Student: The target is an acyl-ACP thioesterase from Bacillota: MSIWYEEKFLVDYRAVDPFGFCRASALLGYLQEAAIHAAEQIGTGREELIEEYHAIWLLARMWYQLKEPIRRDDEITVRTWHRGGRGATMYRDYDIIRDGEVIGEGVSAWVLVDYETRMLKRLSLVSQFLNTDGGEMCKKIALQKLRMPEGLPEAEVRRMGYSEADINGHINNAKYADIACNAIQLERAGRGKFLASLQIGYLAETRPGDVLHLYAGERDGQYFVYGQDQSGQKHFDAVLTLQSRKSWPMGGSFTR

The starting nanobody, numbered sequentially along its chain, is: QVQLVESGGGLVQAGGSLRLSCAASGSIVRIYVTGWYRQAPGKERELVAAIMSDGSANYADSVKGRFTISRDNAKNTVYLQMNSLKPEDTAVYYCNFWVRVLEDGKPKLRNYWGKGTPVTVSS

Folding the sequences together gives this model.
Amino acid sequence: MSIWYEEKFLVDYRAVDPFGFCRASALLGYLQEAAIHAAEQIGTGREELIEEYHAIWLLARMWYQLKEPIRRDDEITVRTWHRGGRGATMYRDYDIIRDGEVIGEGVSAWVLVDYETRMLKRLSLVSQFLNTDGGEMCKKIALQKLRMPEGLPEAEVRRMGYSEADINGHINNAKYADIACNAIQLERAGRGKFLASLQIGYLAETRPGDVLHLYAGERDGQYFVYGQDQSGQKHFDAVLTLQSRKSWPMGGSFTR
Amino acid sequence: QVQLVESGGGLVQAGGSLRLSCAASGSIVRIYVTGWYRQAPGKERELVAAIMSDGSANYADSVKGRFTISRDNAKNTVYLQMNSLKPEDTAVYYCNFWVRVLEDGKPKLRNYWGKGTPVTVSS
């Protein structure tokens, strides 16, 4: 038995980077909004989980890839479903659709924790909600924890502020994509390339006022980034891949 | 306890139309996603159409453009309008409701299935 949720997003002026490409942070935001709304359709939203089970979902890892860049004024459909409960991790899958064609895909990994103590809870607590999943649409991609190369140089020291925080009082998970793109200096890639894939691991919560030391470098065609606080604790890590494109049909100009 | 009653099935010639209804009865606090599933002999039960709590609808590719799902929240009833029916649409059709009900004074999320209504499309 299968079920899915779809949501359309218009990639507007605020969602694109200087090259006219949909920012990774915007795309992750669309995926996360669709996931939130999907859970609400079956009555498993955040408030219900807290009230009835004293539990919340924590996003542990997020990944996507694109066959093509997404541009300003594109309308994309995010189609999303979960894979059911397996062990301690719940996986959610995404298709990214433009003009009826799948142009990308994503996967997120979630853990169930106690609302107050943040101790891990067993997925069996919510198993009756997880027995209606994506069925044959379920992807087989497993998100493994990232391993950072040794010797990555420090690229940036960044103090987190108002603009990164959200209603939870912590840095919004999608904002780490902007931090990672800054750390690899994505603005220097030019119009001939686009961000074709991204995986982020969310390791510790970051608050306004925290200072992160960002380490970044390229190894074997991939860009690696991690951020750690003054105590040496990592808050996130990421791997990014760029791909070449044949032509630039629009974007980049701000004079019009 | 919640009960679901399907109606509107039966025998129809190819190219014809049917409208299925499924009414939910009982002490329902809130209705979430509702949908229609079908099971042909020897096959797995498959989704036909679902209407989300926000009113958006999803359709299986095999029925898109021919079937329309709708819901009357005042009557706790979901409908499936089936047009341009084909022999391949022959199956038992089941409605499914995700609902929150009060159990011992506390809201509980439950999933209920109808008993099924047969649809036969003759060539």

Tutor: All structures and binding outcomes here are computed predictions, not measurements.

Student: Is the first step, Y32W+M52Y+L109I, predicted to enhance affinity, leave it alone or harm it?

Tutor: Harm it severely. In the starting design, Tyr32 in CDR1 rests on target Gln41, Ile42 and Gly43, Met52 in CDR2 on target Ile3, Tyr5 and Gln41, and Leu109 in CDR3 on target Gly43 and Phe129. The variant has no reliable pose, so crowding by the larger rings is only a guess.

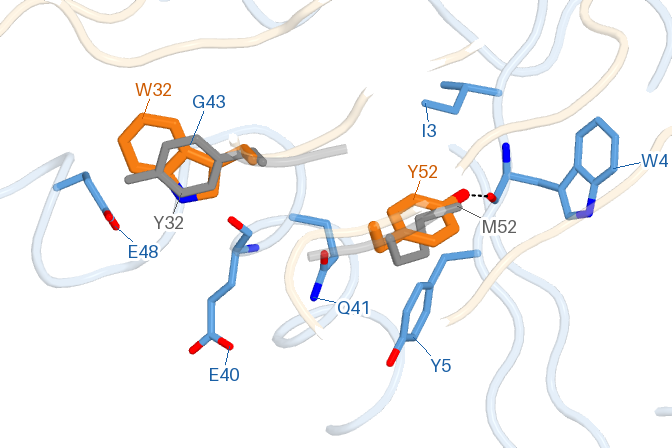
Y32W and M52Y near target Ile3, Tyr5, Gln41 and Gly43, with old side chains gray, new ones orange and target residues blue. These views use one predicted model apiece and draw its polar contacts as dashes; a bond that most other predictions lack is treated as absent in the text.

Student: Does predicted binding go down with V33I?

Tutor: Yes, it goes down. Val33 in CDR1 touches target Ile3, Gln41 and Ile42, and its backbone hydrogen-bonds to that of Gln41. Isoleucine keeps only the Ile3 contact, suggesting there is little room for an extra carbon.

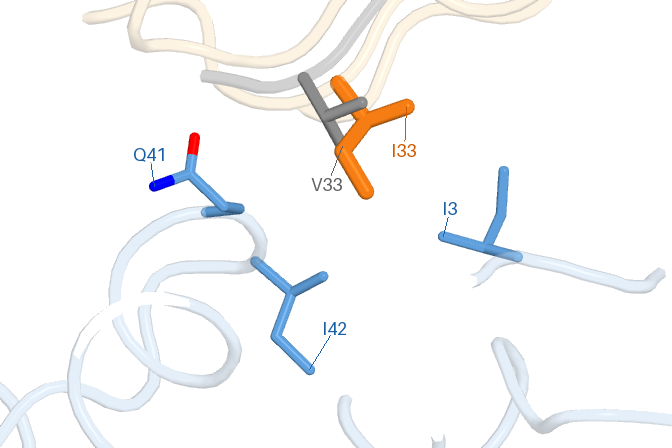
V33I beside target Ile3, Gln41 and Ile42.

Student: Is S56E+W98F predicted to improve on the current lead, still the starting design?

Tutor: No, it falls far behind. Ser56 in CDR2 only grazes target Tyr5, while Trp98 in CDR3 lies against target Phe129. No trustworthy pose emerges, so contacts cannot tell us whether the added charge or the smaller ring matters.

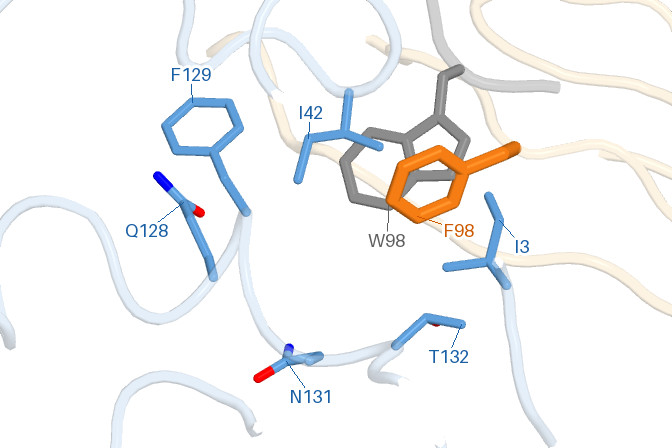
W98F with target Ile3, Ile42 and Phe129.

Student: Should I expect Y32I+P107S to boost binding?

Tutor: No, expect a steep decline. The binder's Ile32 still reaches target Ile42 and Gly43 but misses Gln41, and neighboring Val33 loses its backbone bond to that glutamine. In CDR3, position 107 skims target Glu52 as either proline or serine. Losing the broad ring may be the trouble, though neither swap is isolated.

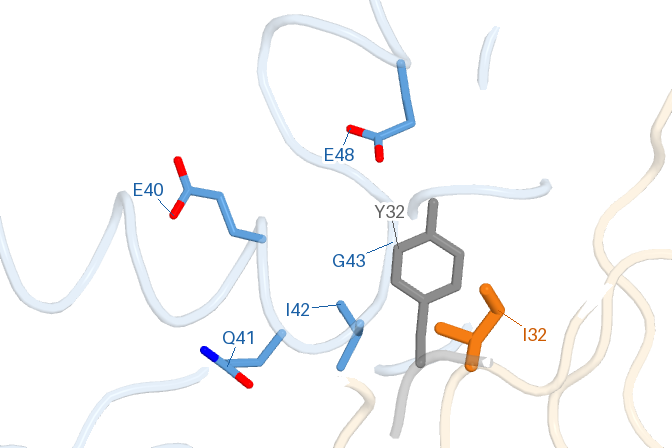
Y32I beside target Gln41, Ile42 and Gly43.

Student: How would you classify the predicted effect of N111L?

Tutor: Enhancing, and it becomes the current lead. Asn111 in CDR3 has no lasting target contact, whereas leucine settles against target Met1, as binder Trp98 now does too. Binder Ser53 also engages target Gln41 more closely. The new nonpolar packing plausibly helps outweigh hydrogen bonds lost from binder Val33 and Asp54.

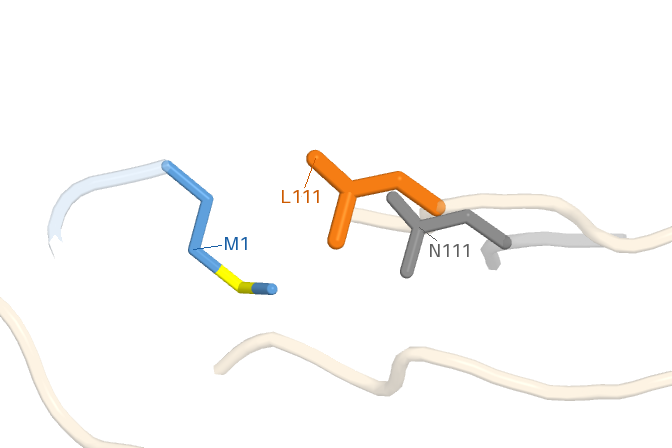
N111L next to target Met1.

Student: With Leu111 carried forward, does N58F lower predicted binding?

Tutor: Yes, it does. Asn58 in CDR2 lies against target Trp4 and hydrogen-bonds to its backbone. A phenyl ring cannot make that bond, and it contacts target Tyr5 and Glu6 instead, apparently a poor exchange.

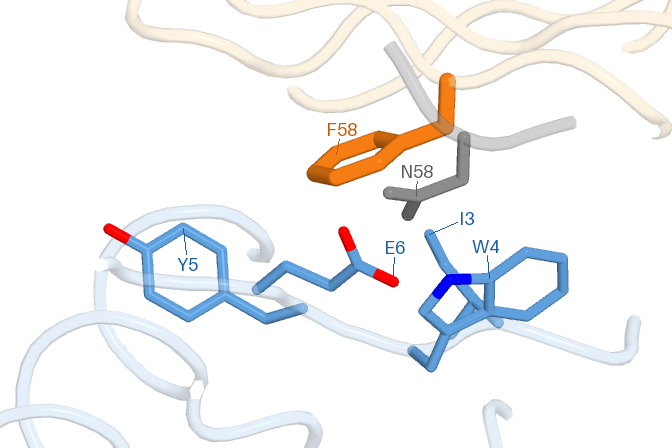
N58F alongside target Trp4, Tyr5 and Glu6.

Student: Would N58W+L109H rank above the current lead?

Tutor: No, it is predicted to be much worse. The binder's Trp58 touches target Trp4 but lacks the hydrogen bond. Its His109 keeps leucine's contact with target Phe129 and adds packing and a backbone-mediated bond to Gln128. However, binder Tyr37 and Ser53 lose bonds to the backbones of target Ser2 and Gln41. The result fits the previous step, although histidine could share the blame.

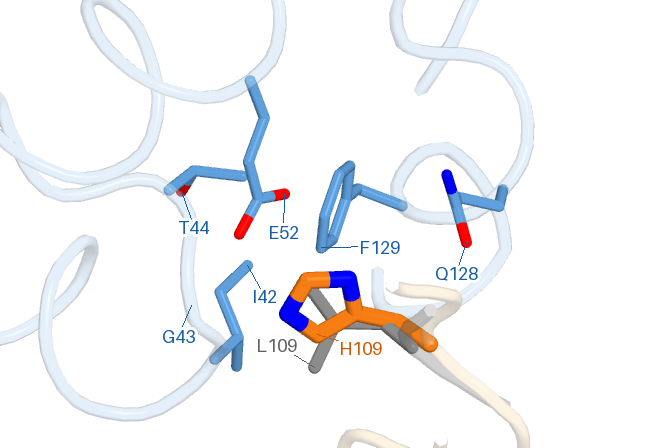
L109H near target Gln128 and Phe129.

Student: Is a boost likely from S53L?

Tutor: No, expect about the same binding, so the lead stays. Ser53 in CDR2 hydrogen-bonds to target Gln41, and leucine simply leans on that residue. Perhaps its larger nonpolar surface makes up for the missing bonds.

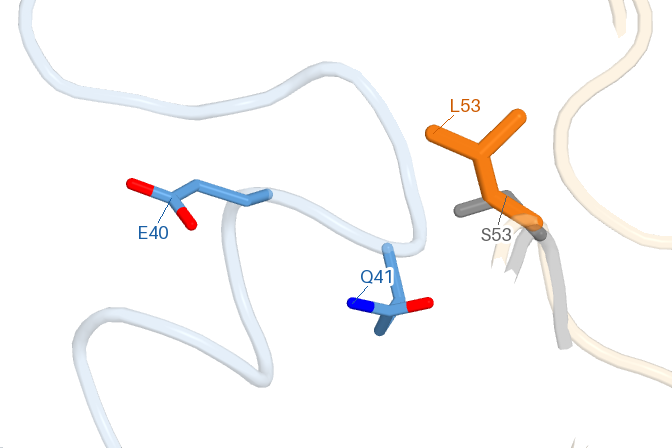
S53L beside target Glu40 and Gln41.

Student: Is S53D+Y59W+R100P enhancing, neutral or detrimental in the predictions?

Tutor: Strongly detrimental, with no dependable pose. In the lead, Arg100 in CDR3 bonds to the backbone of target Gly43 and forms a salt bridge with Glu52, neither of which proline's side chain can do. Binder Asp53 would bring negative charge near target Glu40, while Tyr59 in CDR2 only brushes target Trp4. The individual effects cannot be separated.

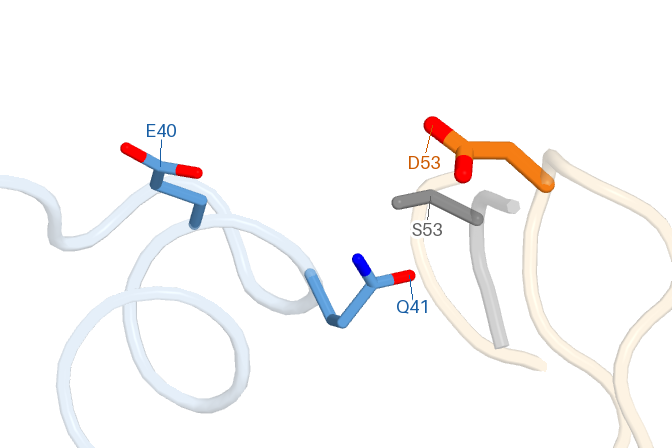
S53D near target Glu40 and Gln41, with the variant laid onto the earlier design's pose.

Student: Does computed binding drop after Y32L+S53P+L111F?

Tutor: Yes, sharply. The binder's Leu32 hardly reaches the target stretch from Gln41 to Gly43 that tyrosine covers. Its Pro53 touches Gln41 without serine's hydrogen bonds, and its Phe111 leaves target Met1 and merely grazes Gln128. All three positions loosen, and new salt bridges to target Glu48 evidently do not compensate.

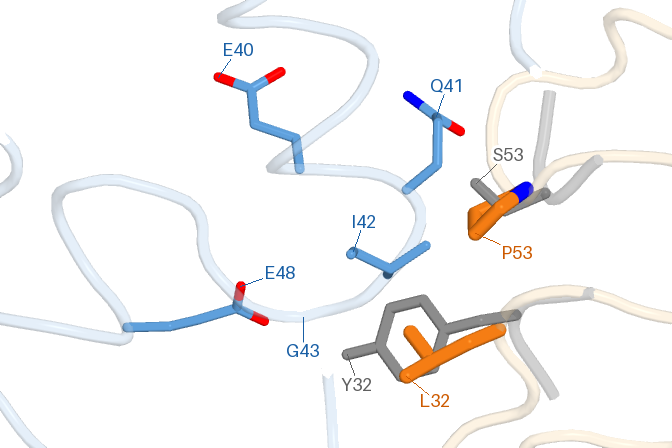
Y32L and S53P with target Gln41, Ile42 and Gly43.

Student: Is Y32W+R110K a predicted improvement on the current lead?

Tutor: No, a large setback. The binder's Trp32 retains tyrosine's partners and adds target Glu48. In CDR3, Arg110 has only a faint contact with target Gln128, and lysine has no steady one. Binder Trp98 slips off target Met1, but the contacts do little to explain so large a fall.

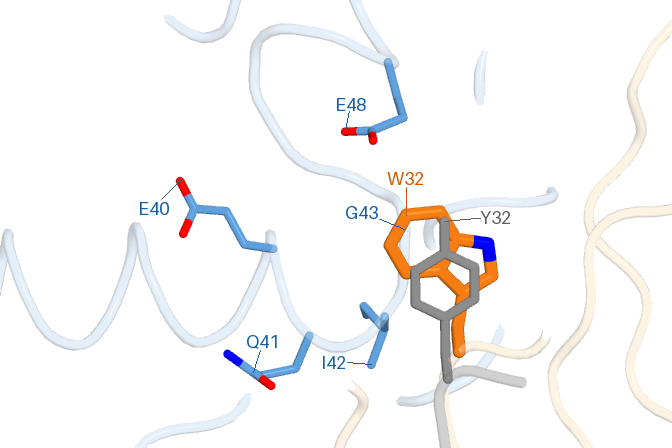
Y32W against target Gln41, Ile42, Gly43 and Glu48.

Student: Should I expect stronger binding from M52L+S53L?

Tutor: Yes, a boost is likely, and both swaps join the lead. The binder's Leu52 meets the same target residues as methionine, Ile3, Tyr5 and Gln41, while Leu53 rests on Gln41 and keeps a backbone-mediated bond to it. Binder Trp98 trades target Met1 for Phe129. Since S53L alone is neutral, the gain probably involves Leu52, by itself or with its neighbor. A branched, less flexible side chain may suit this largely nonpolar patch.

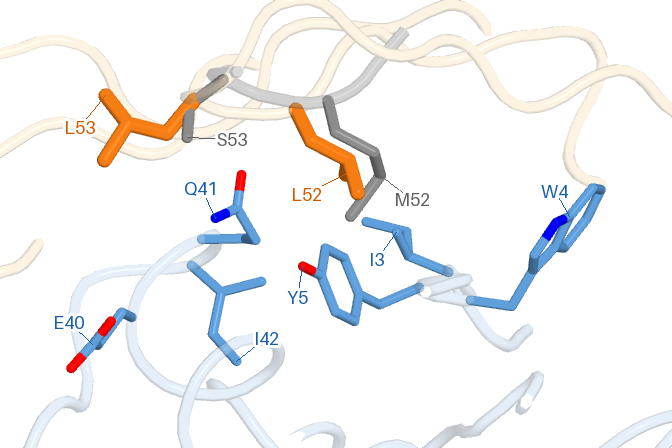
M52L and S53L beside target Ile3, Tyr5 and Gln41.

Student: How does D54N+W98I+L109I classify for predicted affinity?

Tutor: As enhancing, so all three are carried forward. Asn54 in CDR2 keeps aspartate's contacts with target Gln41 while shedding a charge, which may suit this acidic surface. The binder's Ile98 holds target Phe129 but gives up tryptophan's reach to Ile3 and Ile42. Its Ile109 also holds Phe129, exchanges target Gly43 for Glu48, and gains a backbone-mediated bond to Glu52.

Nearby, binder Tyr32 gains a hydrogen bond to target Glu48, while Arg100 leaves target Glu52 and pairs with Glu51. No single swap earns the credit. L109I also appears in the first step, so a swap from a losing combination can still belong in a better design.

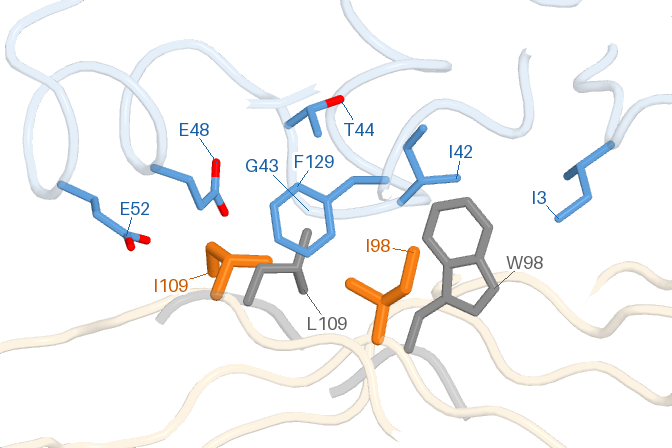
L109I and W98I near target Gly43, Glu48, Glu52 and Phe129.

Student: Does L111D weaken predicted binding?

Tutor: Yes, it weakens it. In the current lead, binder Leu111 sits against target Gln128 and Phe129. Aspartate keeps only Phe129, and a carboxylate is a poor partner for that ring's face. Together with the earlier gain over asparagine, this suggests an aliphatic side chain suits the position.

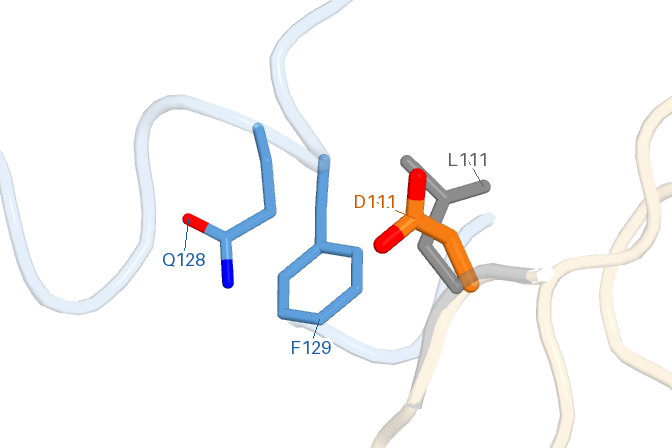
L111D beside target Gln128 and Phe129.

Student: Do the predictions put L53K+N58R ahead of the current lead?

Tutor: No, behind it. The binder's Lys53 still touches target Gln41 and adds a backbone-mediated bond, while Arg58 preserves asparagine's packing and hydrogen bond at target Trp4. Binder Leu52 loses target Ile3, which may matter, but the contacts give no clear explanation. Keeping the Trp4 bond is evidently no guarantee.

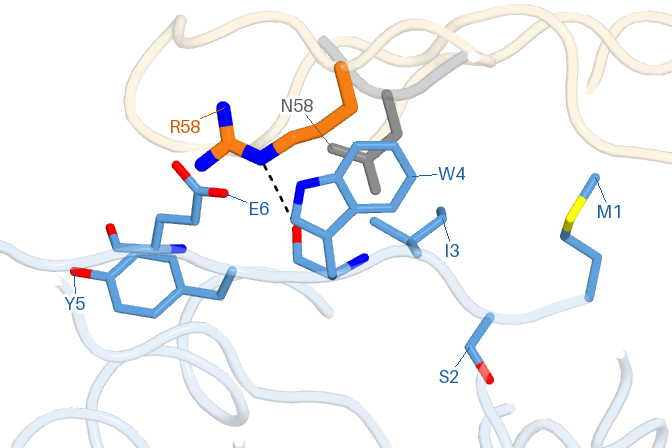
N58R along target Ile3, Trp4 and Tyr5.

Student: Should I expect a gain from R100H+R110F?

Tutor: No, expect a large decline. The lead's Arg100 and Arg110 form salt bridges with target Glu51 and Glu52, respectively. Histidine, shorter and mostly uncharged, only brushes Glu52, and phenylalanine finds no stable contact. Losing both charge pairs is the likely cause, though their shares are unknown.

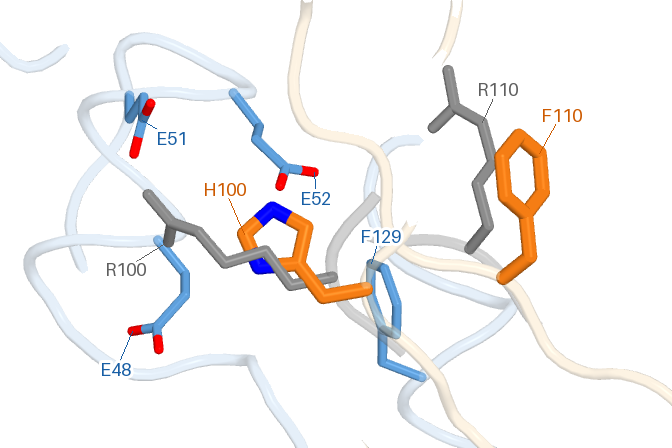
R100H and R110F near target Glu48, Glu51 and Glu52.

Student: Which design is best overall?

Tutor: The one carrying M52L+S53L+D54N+W98I+L109I+N111L, which has a confidently modelled interface and is predicted to bind far better than the start: QVQLVESGGGLVQAGGSLRLSCAASGSIVRIYVTGWYRQAPGKERELVAAILLNGSANYADSVKGRFTISRDNAKNTVYLQMNSLKPEDTAVYYCNFIVRVLEDGKPKIRLYWGKGTPVTVSS

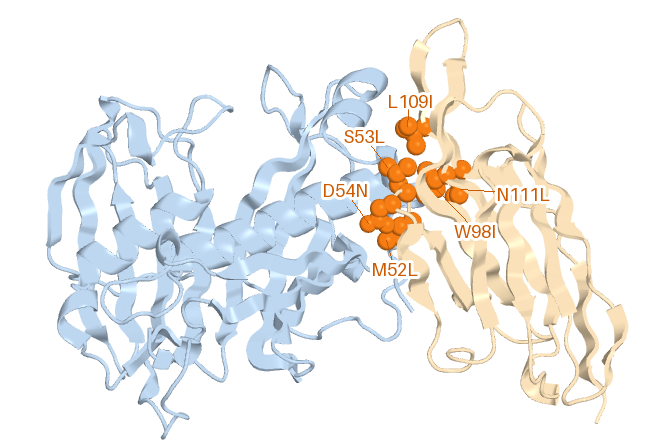
The whole final complex, with the target pale blue, the binder pale orange and side chains that differ from the start as orange spheres.

Student: What does this target want from a binder?

Tutor: The predictions favor aliphatic packing at two patches. Binder Leu52 covers target Ile3, Tyr5 and Gln41, with Leu53 and Asn54 also on Gln41, while binder Ile98, Ile109 and Leu111 gather around target Phe129. Along the target's helical surface, they favor binder Val33 against Ile42 and Tyr32 spanning Ile42, Gly43 and Glu48. Binder Asn58 supplies a small polar partner for the backbone of target Trp4, and binder Arg30, Arg100 and Arg110 complement target Glu48, Glu51 and Glu52.

Single swaps argue against isoleucine at binder position 33, phenylalanine at 58 and aspartate at 111. Replacing binder Tyr32, or removing the CDR3 arginines, also accompanies large predicted losses, but always alongside another swap, so those warnings are less certain.